# Binder design against a pyridoxamine 5'-phosphate oxidase family protein

The starting design was a helical, 74-residue minibinder lying across the strands of a pyridoxamine 5'-phosphate oxidase family protein from Actinomadura.

Target sequence: MNTDGDGLGVLGHAECLALLRAAPDGRTGRIVFTDHALPAVEPVAFAVDGDGVIVRTVPGSRLERALLGAVVAFQVDEYDAASDDGWTVTLVGLGGAVPGRPGVRVPGEHVTGRRFAPVAGRPREEAS

Starting binder sequence: SGMTLEEIKALARELAANGDMSPEMQAFFALMGHLLEVAGKSKNPKLRKQARKQFAELSESLQEWVRRAREARA

Modelled complex:
């Protein structure tokens, strides 16, 4: 969805990262991945790391093993009470080890984001 | 071997029309969409190769899931 000439609804790369960085401590996201040739989704804690995120994993866990070396999608969404709308940000990338610390890094090379009207079900371009 | 984009779209339309679009099948289509997008757009050869591999694996699993669902309805 293209929201019009003023950019409402579609978020640029820098805007997406700014929203992730502004998220409160303890925020969870979702990791969408392949597990034994089937799609899976798990809630994950995360931290922003440069242009990407590091999702928290238990070292040696099934989840960690499924994410390492695989293309995954990481998502966060939020309701913004100040603007009475919400947003979603998705990163798609190759999960990589983080030397010397637990977690799996998802690069922000392929990031998309959107603002939307939360409860009314109305697309952003209609609500603006 | 692997499904084309047009075959995937046709399958999705068929499943929706027959009332067979389960949450599990929606998850297949969502992840396959992400994989297809980065396989086409990424400049990272490793990412493109892995995305195509995962797409093929999910496509095979989806075809088997659909086959079983059709047999269960017969």
């Amino acid at each position: 969805m293209n929201t019009d000439g003023d950019g409402l609804g579609v978020l640029g790369h820098a805007e997406c990262l700014a929203l992730l960085r502004a998220a409160p401590d303890g925020r969870t996201g979702r990791i969408v991945f392949t597990d034994h040739a089937l799609p899976a989704v798990e809630p994950v804690a995360f931290a922003v790391d440069g242009d990407g995120v590091i999702v928290r994993t238990v070292p040696g866990s099934r989840l960690e093993r499924a994410l390492l070396g695989a293309v995954v999608a990481f998502q966060v969404d939020e309701y913004d009470a100040a603007s009475d709308d919400g947003w979603t940000v998705t990163l798609v990338g190759l999960g990589g080890a983080v030397p010397g610390r637990p977690g799996v890094r998802v690069p922000g090379e392929h990031v998309t984001g959107r603002r939307f009207a939360p409860v009314a079900g109305r697309p952003r371009e209609e609500a603006s | 071997s692997g499904m084309t984009l047009e075959e995937i779209k046709a399958l999705a339309r068929e499943l929706a029309a027959n009332g067979d679009m389960s949450p599990e099948m929606q998850a297949f289509f969502a992840l396959m969409g992400h994989l297809l997008e980065v396989a086409g757009k990424s400049k990272n050869p490793k990412l493109r190769k892995q995305a195509r591999k995962q797409f093929a694996e999910l496509s095979e699993s989806l075809q088997e899931w659909v086959r079983r669902a059709r047999e269960a309805r017969a």

Binder helices 2 and 3 covered a largely hydrophobic surface that included target Val32, Pro39, Val71, Val92 and Leu94. All structures and outcomes were computed, and none was confirmed by experiment. Each trial modified the best design so far, called the parent. Residues belong to the binder unless marked as the target's.

## Trial 1: Leu47Asn + Gln54Tyr

Leu47 touched target Val71 and Gly93, while Gln54 hydrogen-bonded to target Thr34 and the Val71 backbone. For this variant, binding was expected to be far weaker than the parent's. No reliable pose emerged; lost packing, lost hydrogen bonds or both could have been responsible.

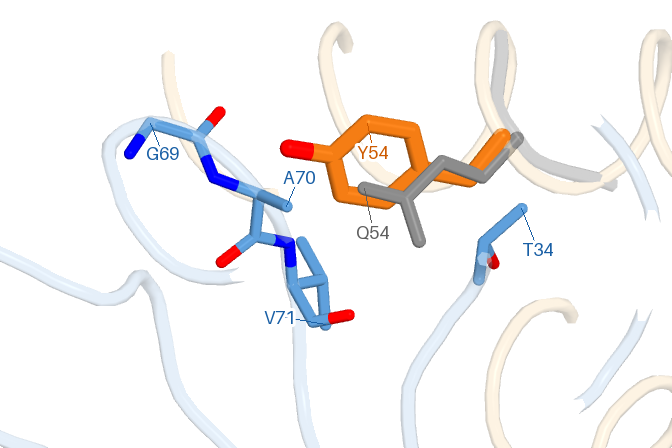
Gln54Tyr overlaid on the parent's pose, with the old side chain gray, the new one orange, and target Thr34, Ala70 and Val71 blue. Each close-up shows one of several predicted models, with close polar atoms joined by dashes; the text counts only contacts that most of the models share.

## Trial 2: Phe28Lys + His34Arg

Phe28 rested on target Leu38 and Pro39, and His34 on target Ala73 and Val92. Carrying both replacements, the binder was severely impaired in predicted binding. Its placement was uncertain, and the new charges may have suited these nonpolar patches poorly.

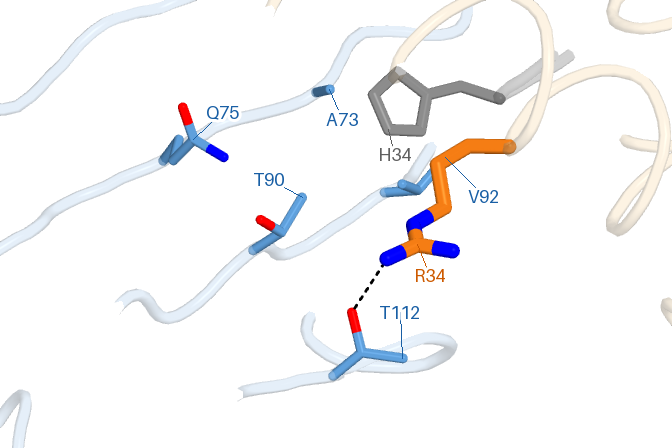
His34Arg beside target Ala73, Thr90 and Val92.

## Trial 3: Ala51Asn + Glu57Ala

Ala51 grazed target Val71, and Glu57 lay against target Ala37. Given these replacements, the binder was predicted to bind much worse. Both positions kept their contacts, but the pose shifted, separating Ala27 and Leu31 from target Pro39. The larger asparagine may have fitted badly.

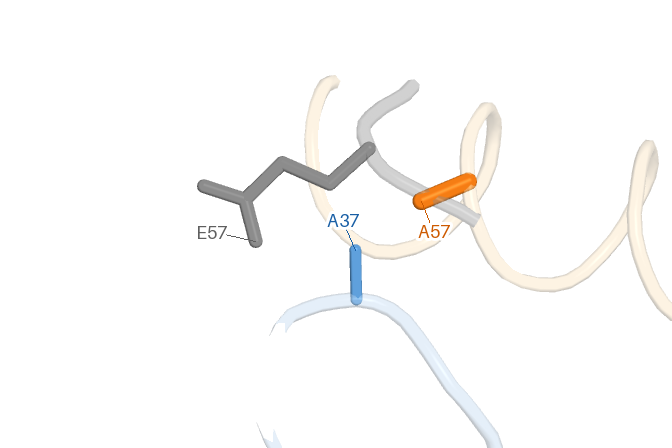
Glu57Ala beside target Ala37.

## Trial 4: Phe28Asn + His34Glu

Phe28 covered target Leu38 and Pro39; His34 covered target Ala73 and Val92. The pair made a far poorer predicted binder than the parent. Asn28 retained only target Pro39, and Glu34 only target Val92, suggesting a cost from reduced hydrophobic coverage.

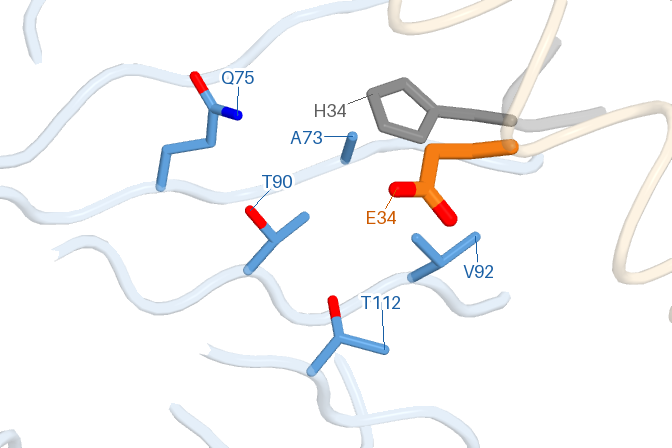
His34Glu near target Ala73, Gln75 and Val92.

## Trial 5: Asn44Ala + Gln50Ala

Loop residue Asn44 brushed target Glu109, while Gln50 spanned target Ala70, Val71 and Leu94. Binding was expected to be weaker than the parent's. Ala44 kept its marginal contact, but Ala50 scarcely reached target Val71 and Leu94, so lost packing was a plausible cause.

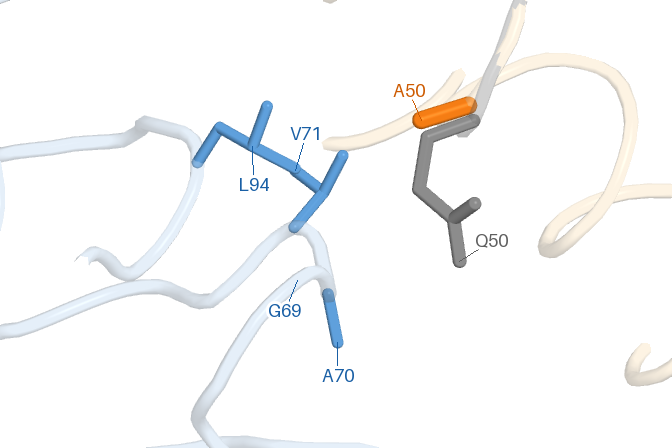
Gln50Ala facing target Ala70, Val71 and Leu94.

## Trial 6: Leu31Glu + Leu58Met

Leu31 contacted target Val32, Phe33 and Pro39; Leu58 met target Leu38 and Pro39. With these replacements, predicted binding was greatly impaired. No dependable pose was found. Burying a carboxylate among hydrophobic residues was probably costly, although methionine's effect was not separated.

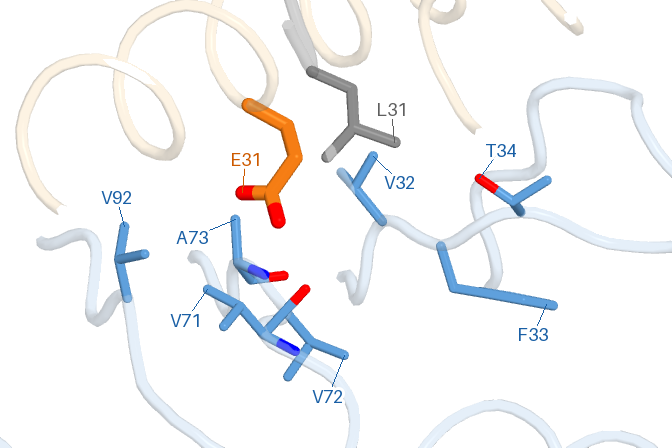
Leu31Glu near target Val32, Phe33 and Thr34.

## Trial 7: His34Thr + Asn44Arg

His34 sat on target Ala73 and Val92, and Asn44 just reached target Glu109. So modified, the binder was expected to bind far worse. Arg44 formed a salt bridge with that glutamate, but Thr34 lost target Ala73 and the pose moved. The charge pair apparently could not offset disturbed packing.

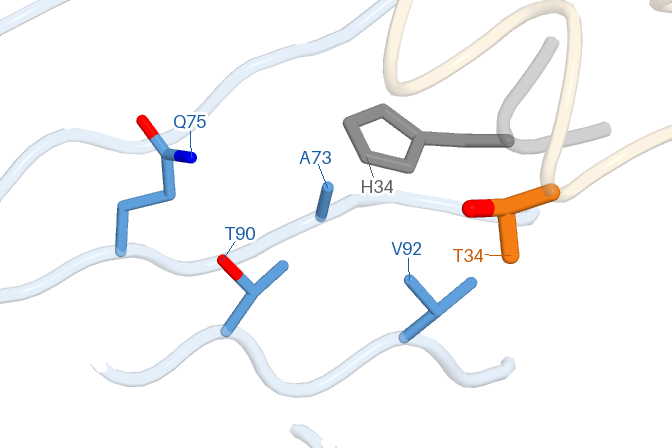
His34Thr beside target Ala73 and Val92.

## Trial 8: Leu31Phe + Lys43Leu

Leu31 touched target Val32, Phe33 and Pro39, while Lys43 skimmed target Glu109. The replacements made a roughly equivalent predicted binder and were not kept. Phe31 met target Val32, Phe33, Val72 and Ala73; Leu43 had no lasting contact. Position 31 seemed to accommodate a larger hydrophobic group.

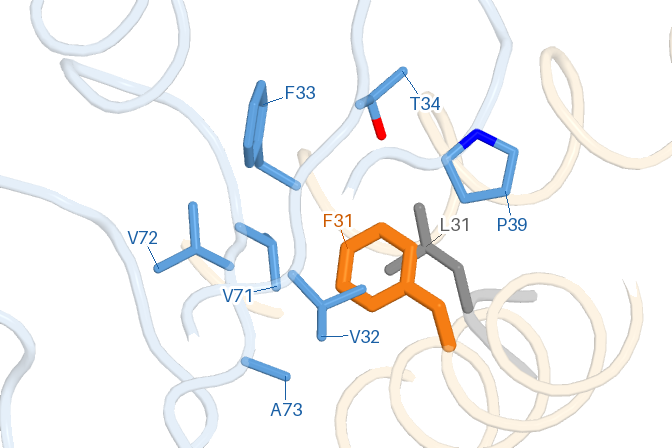
Leu31Phe among target Val32, Phe33, Val72 and Ala73.

## Trial 9: Ala27Trp + Ala39Met

Ala27 touched target Pro39, whereas binder Ala39 had no consistent partner. For this variant, binding was expected to be stronger, and it became the parent. Trp27 stretched across target Val32, Pro39 and Val41, while Met39 remained unengaged. The indole's broader hydrophobic coverage was a plausible explanation, though neither replacement was tested alone.

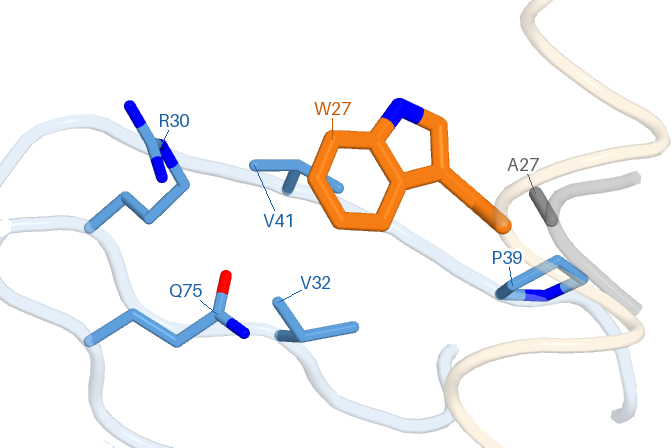
Ala27Trp beside target Val32, Pro39 and Val41.

## Trial 10: Phe28Arg + Leu35His

Phe28 lay on target Leu38 and Pro39, and Leu35 on target Val71. Carrying this pair, the binder was strongly impaired in modelled binding relative to its new parent. It could not be placed reliably, perhaps because two hydrophobic contacts turned polar together.

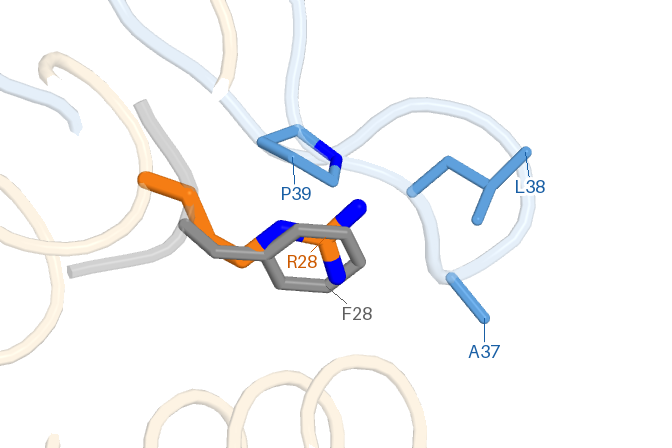
Phe28Arg near target Ala37, Leu38 and Pro39.

## Trial 11: Trp27Met + Ala51Tyr

Trp27 covered target Val32, Pro39 and Val41; Ala51 lightly touched target Val71. Given these replacements, the binder was predicted to bind much worse. Its pose was unresolved. Losing the indole may have mattered, as may crowding by tyrosine.

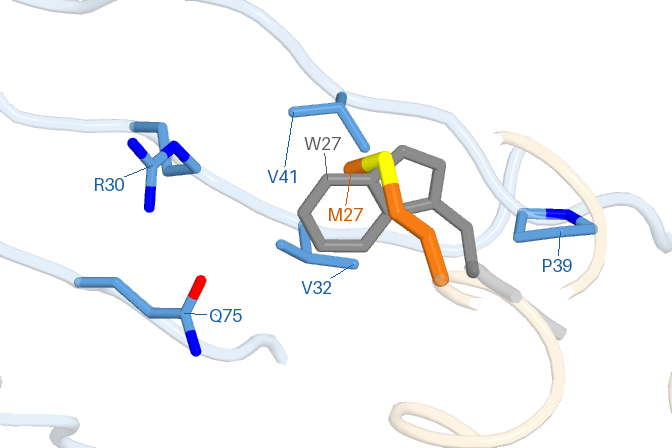
Trp27Met overlaid on the parent's pose, near target Val32, Pro39 and Val41.

## Trial 12: Val38Met + Lys46Val

Val38 contacted target Val92 and His110, and Lys46 met target Leu94. The pair left predicted binding about equivalent, so the parent stayed. Both new side chains kept those partners, which probably explained the tolerance, although Ser42 lost its hydrogen bond to target His110.

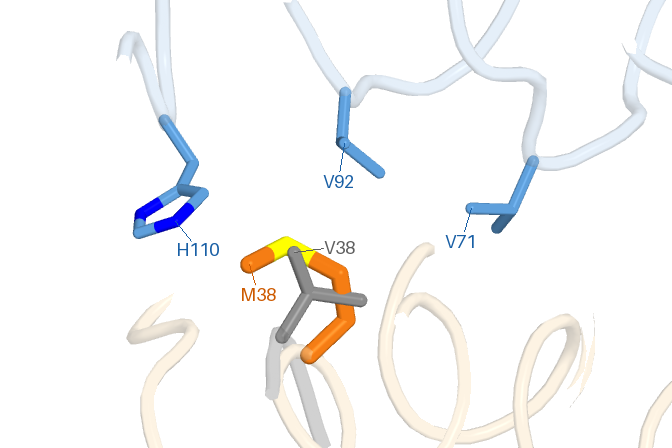
Val38Met facing target Val71, Val92 and His110.

## Trial 13: Trp27Ala + His34Phe

Trp27 spanned target Val32, Pro39 and Val41; His34 touched target Ala73 and Val92. Binding was expected to be on par with the parent's, and neither replacement was retained. Ala27 reached only target Pro39, while Phe34 added target Thr90. Extra packing by phenylalanine may have compensated for the missing indole.

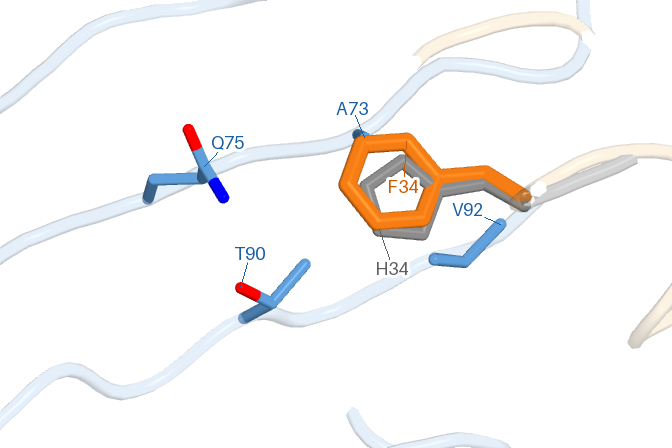
His34Phe beside target Ala73, Thr90 and Val92.

## Trial 14: Glu37Pro + Leu58Tyr

Glu37 grazed target Thr112, and Leu58 rested on target Thr34, Leu38 and Pro39. With both replaced, predicted binding was severely impaired. Pro37 made no stable contact, and Tyr58 hydrogen-bonded to target Thr34 but lost the other two partners. Proline may also have distorted helix 2, whose contacts rearranged.

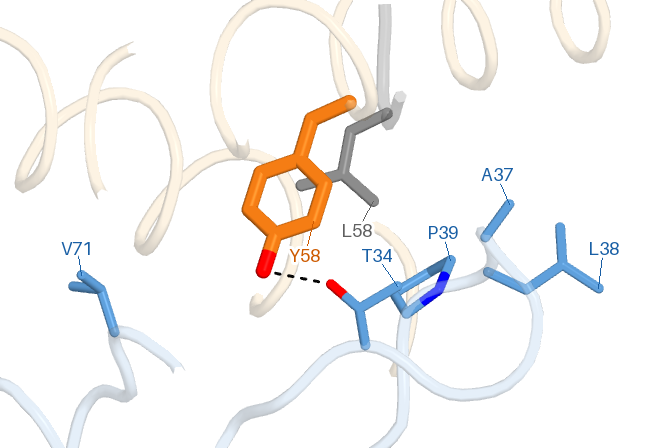
Leu58Tyr near target Thr34, Leu38 and Pro39.

## Trial 15: Phe28Arg + Leu31Glu

Phe28 met target Leu38 and Pro39; Leu31 met target Val32, Phe33 and Pro39. Given this pair, the binder was expected to bind far worse. Arg28 kept only target Pro39, while Glu31 gained hydrogen bonds to target Thr34. These probably did not repay the cost of stripping water from glutamate.

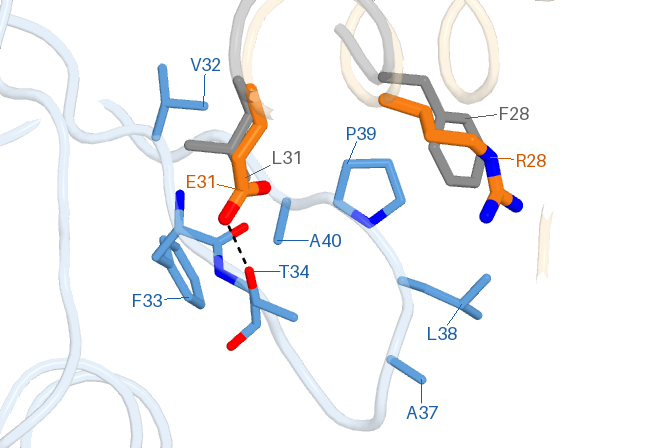
Leu31Glu and Phe28Arg beside target Val32, Thr34, Leu38 and Pro39.

## Trial 16: Phe28Arg + Val38Glu

Phe28 touched target Leu38 and Pro39, and Val38 touched target Val92 and His110. The replacements made a better predicted binder, which became the parent. Arg28 lay along target Pro39 and Val41, while Glu38 had no persistent contact. The pose shifted: Trp27 lost its three partners, but Met25 and Phe29 reached target Pro39, and Met32 reached target Val32. The charges may have favored presenting a different hydrophobic face of helix 2.

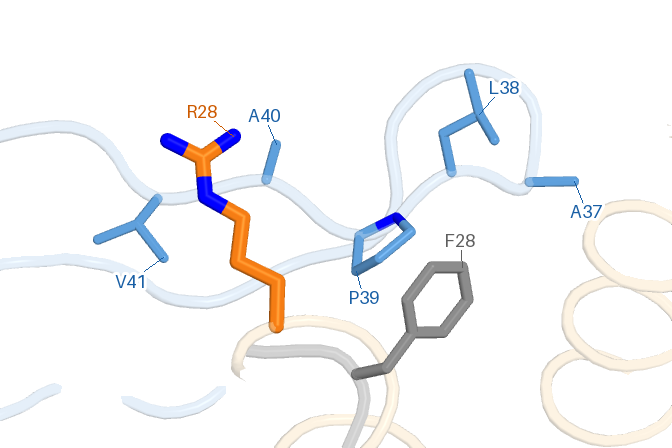
Phe28Arg near target Leu38, Pro39 and Val41.

## Trial 17: Leu35Trp + Leu47Asn

Leu35 now only brushed target Val32, Ala73 and Val92, while Leu47 sat against target Val71, Gly93 and Leu94. Binding was expected to be far weaker than the parent's. No trustworthy pose emerged. Tryptophan may have crowded the interface, or asparagine may have removed a hydrophobic anchor.

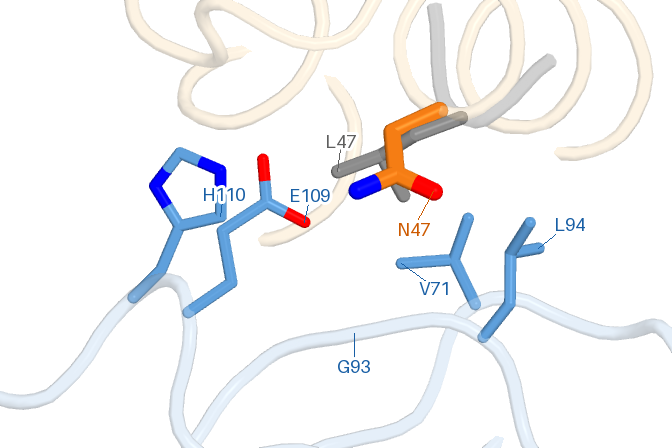
Leu47Asn overlaid on the parent's pose, near target Val71, Gly93 and Leu94.

## The final design

The best design came from trial 16 and carried Ala27Trp + Phe28Arg + Val38Glu + Ala39Met. Its interface was confidently modelled, and its predicted binding was far better than the starting design's.

Final binder sequence: SGMTLEEIKALARELAANGDMSPEMQWRFALMGHLLEEMGKSKNPKLRKQARKQFAELSESLQEWVRRAREARA

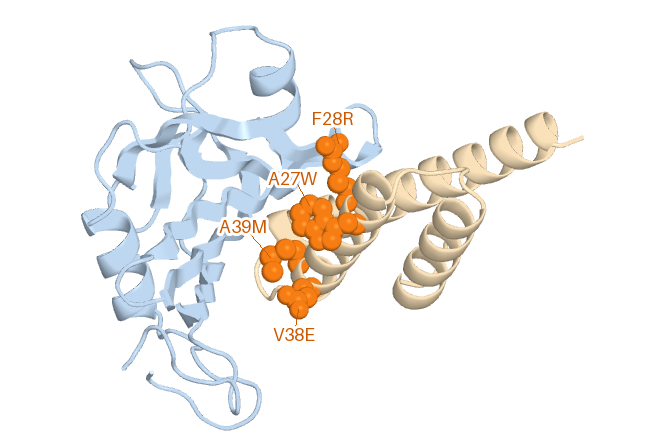
The final complex, with the target pale blue, the binder pale orange and side chains differing from the start as orange spheres.

## What this target wants from a binder

The predictions favored broad hydrophobic coverage of the target's strands. In both the starting and final poses, helix 3 placed Lys46, Leu47 and Gln50 around target Val71 and Leu94, and Leu58 on target Pro39. This suggested keeping aliphatic side chains at 47 and 58 and sufficient length at 50. Gln54 and Ser61 supplied hydrogen bonds to target Thr34 and the backbones of target Val71 and Ala37.

Helix 2 was more adaptable. In the favored pose, nonpolar Met25, Phe29, Leu31 and Met32 covered the region of target Val32 and Pro39, while Leu36 and Met39 reached target Val71. Arg28 appeared in an improved design only alongside Glu38 and a shifted pose, so its value seemed to depend on context.

The predictions disfavored variants with glutamate at 31, asparagine at 47, larger residues at 51, proline at 37 or, in the earlier pose, charged or small polar residues at 34. Because replacements always came in pairs, these single-position preferences remained inferences.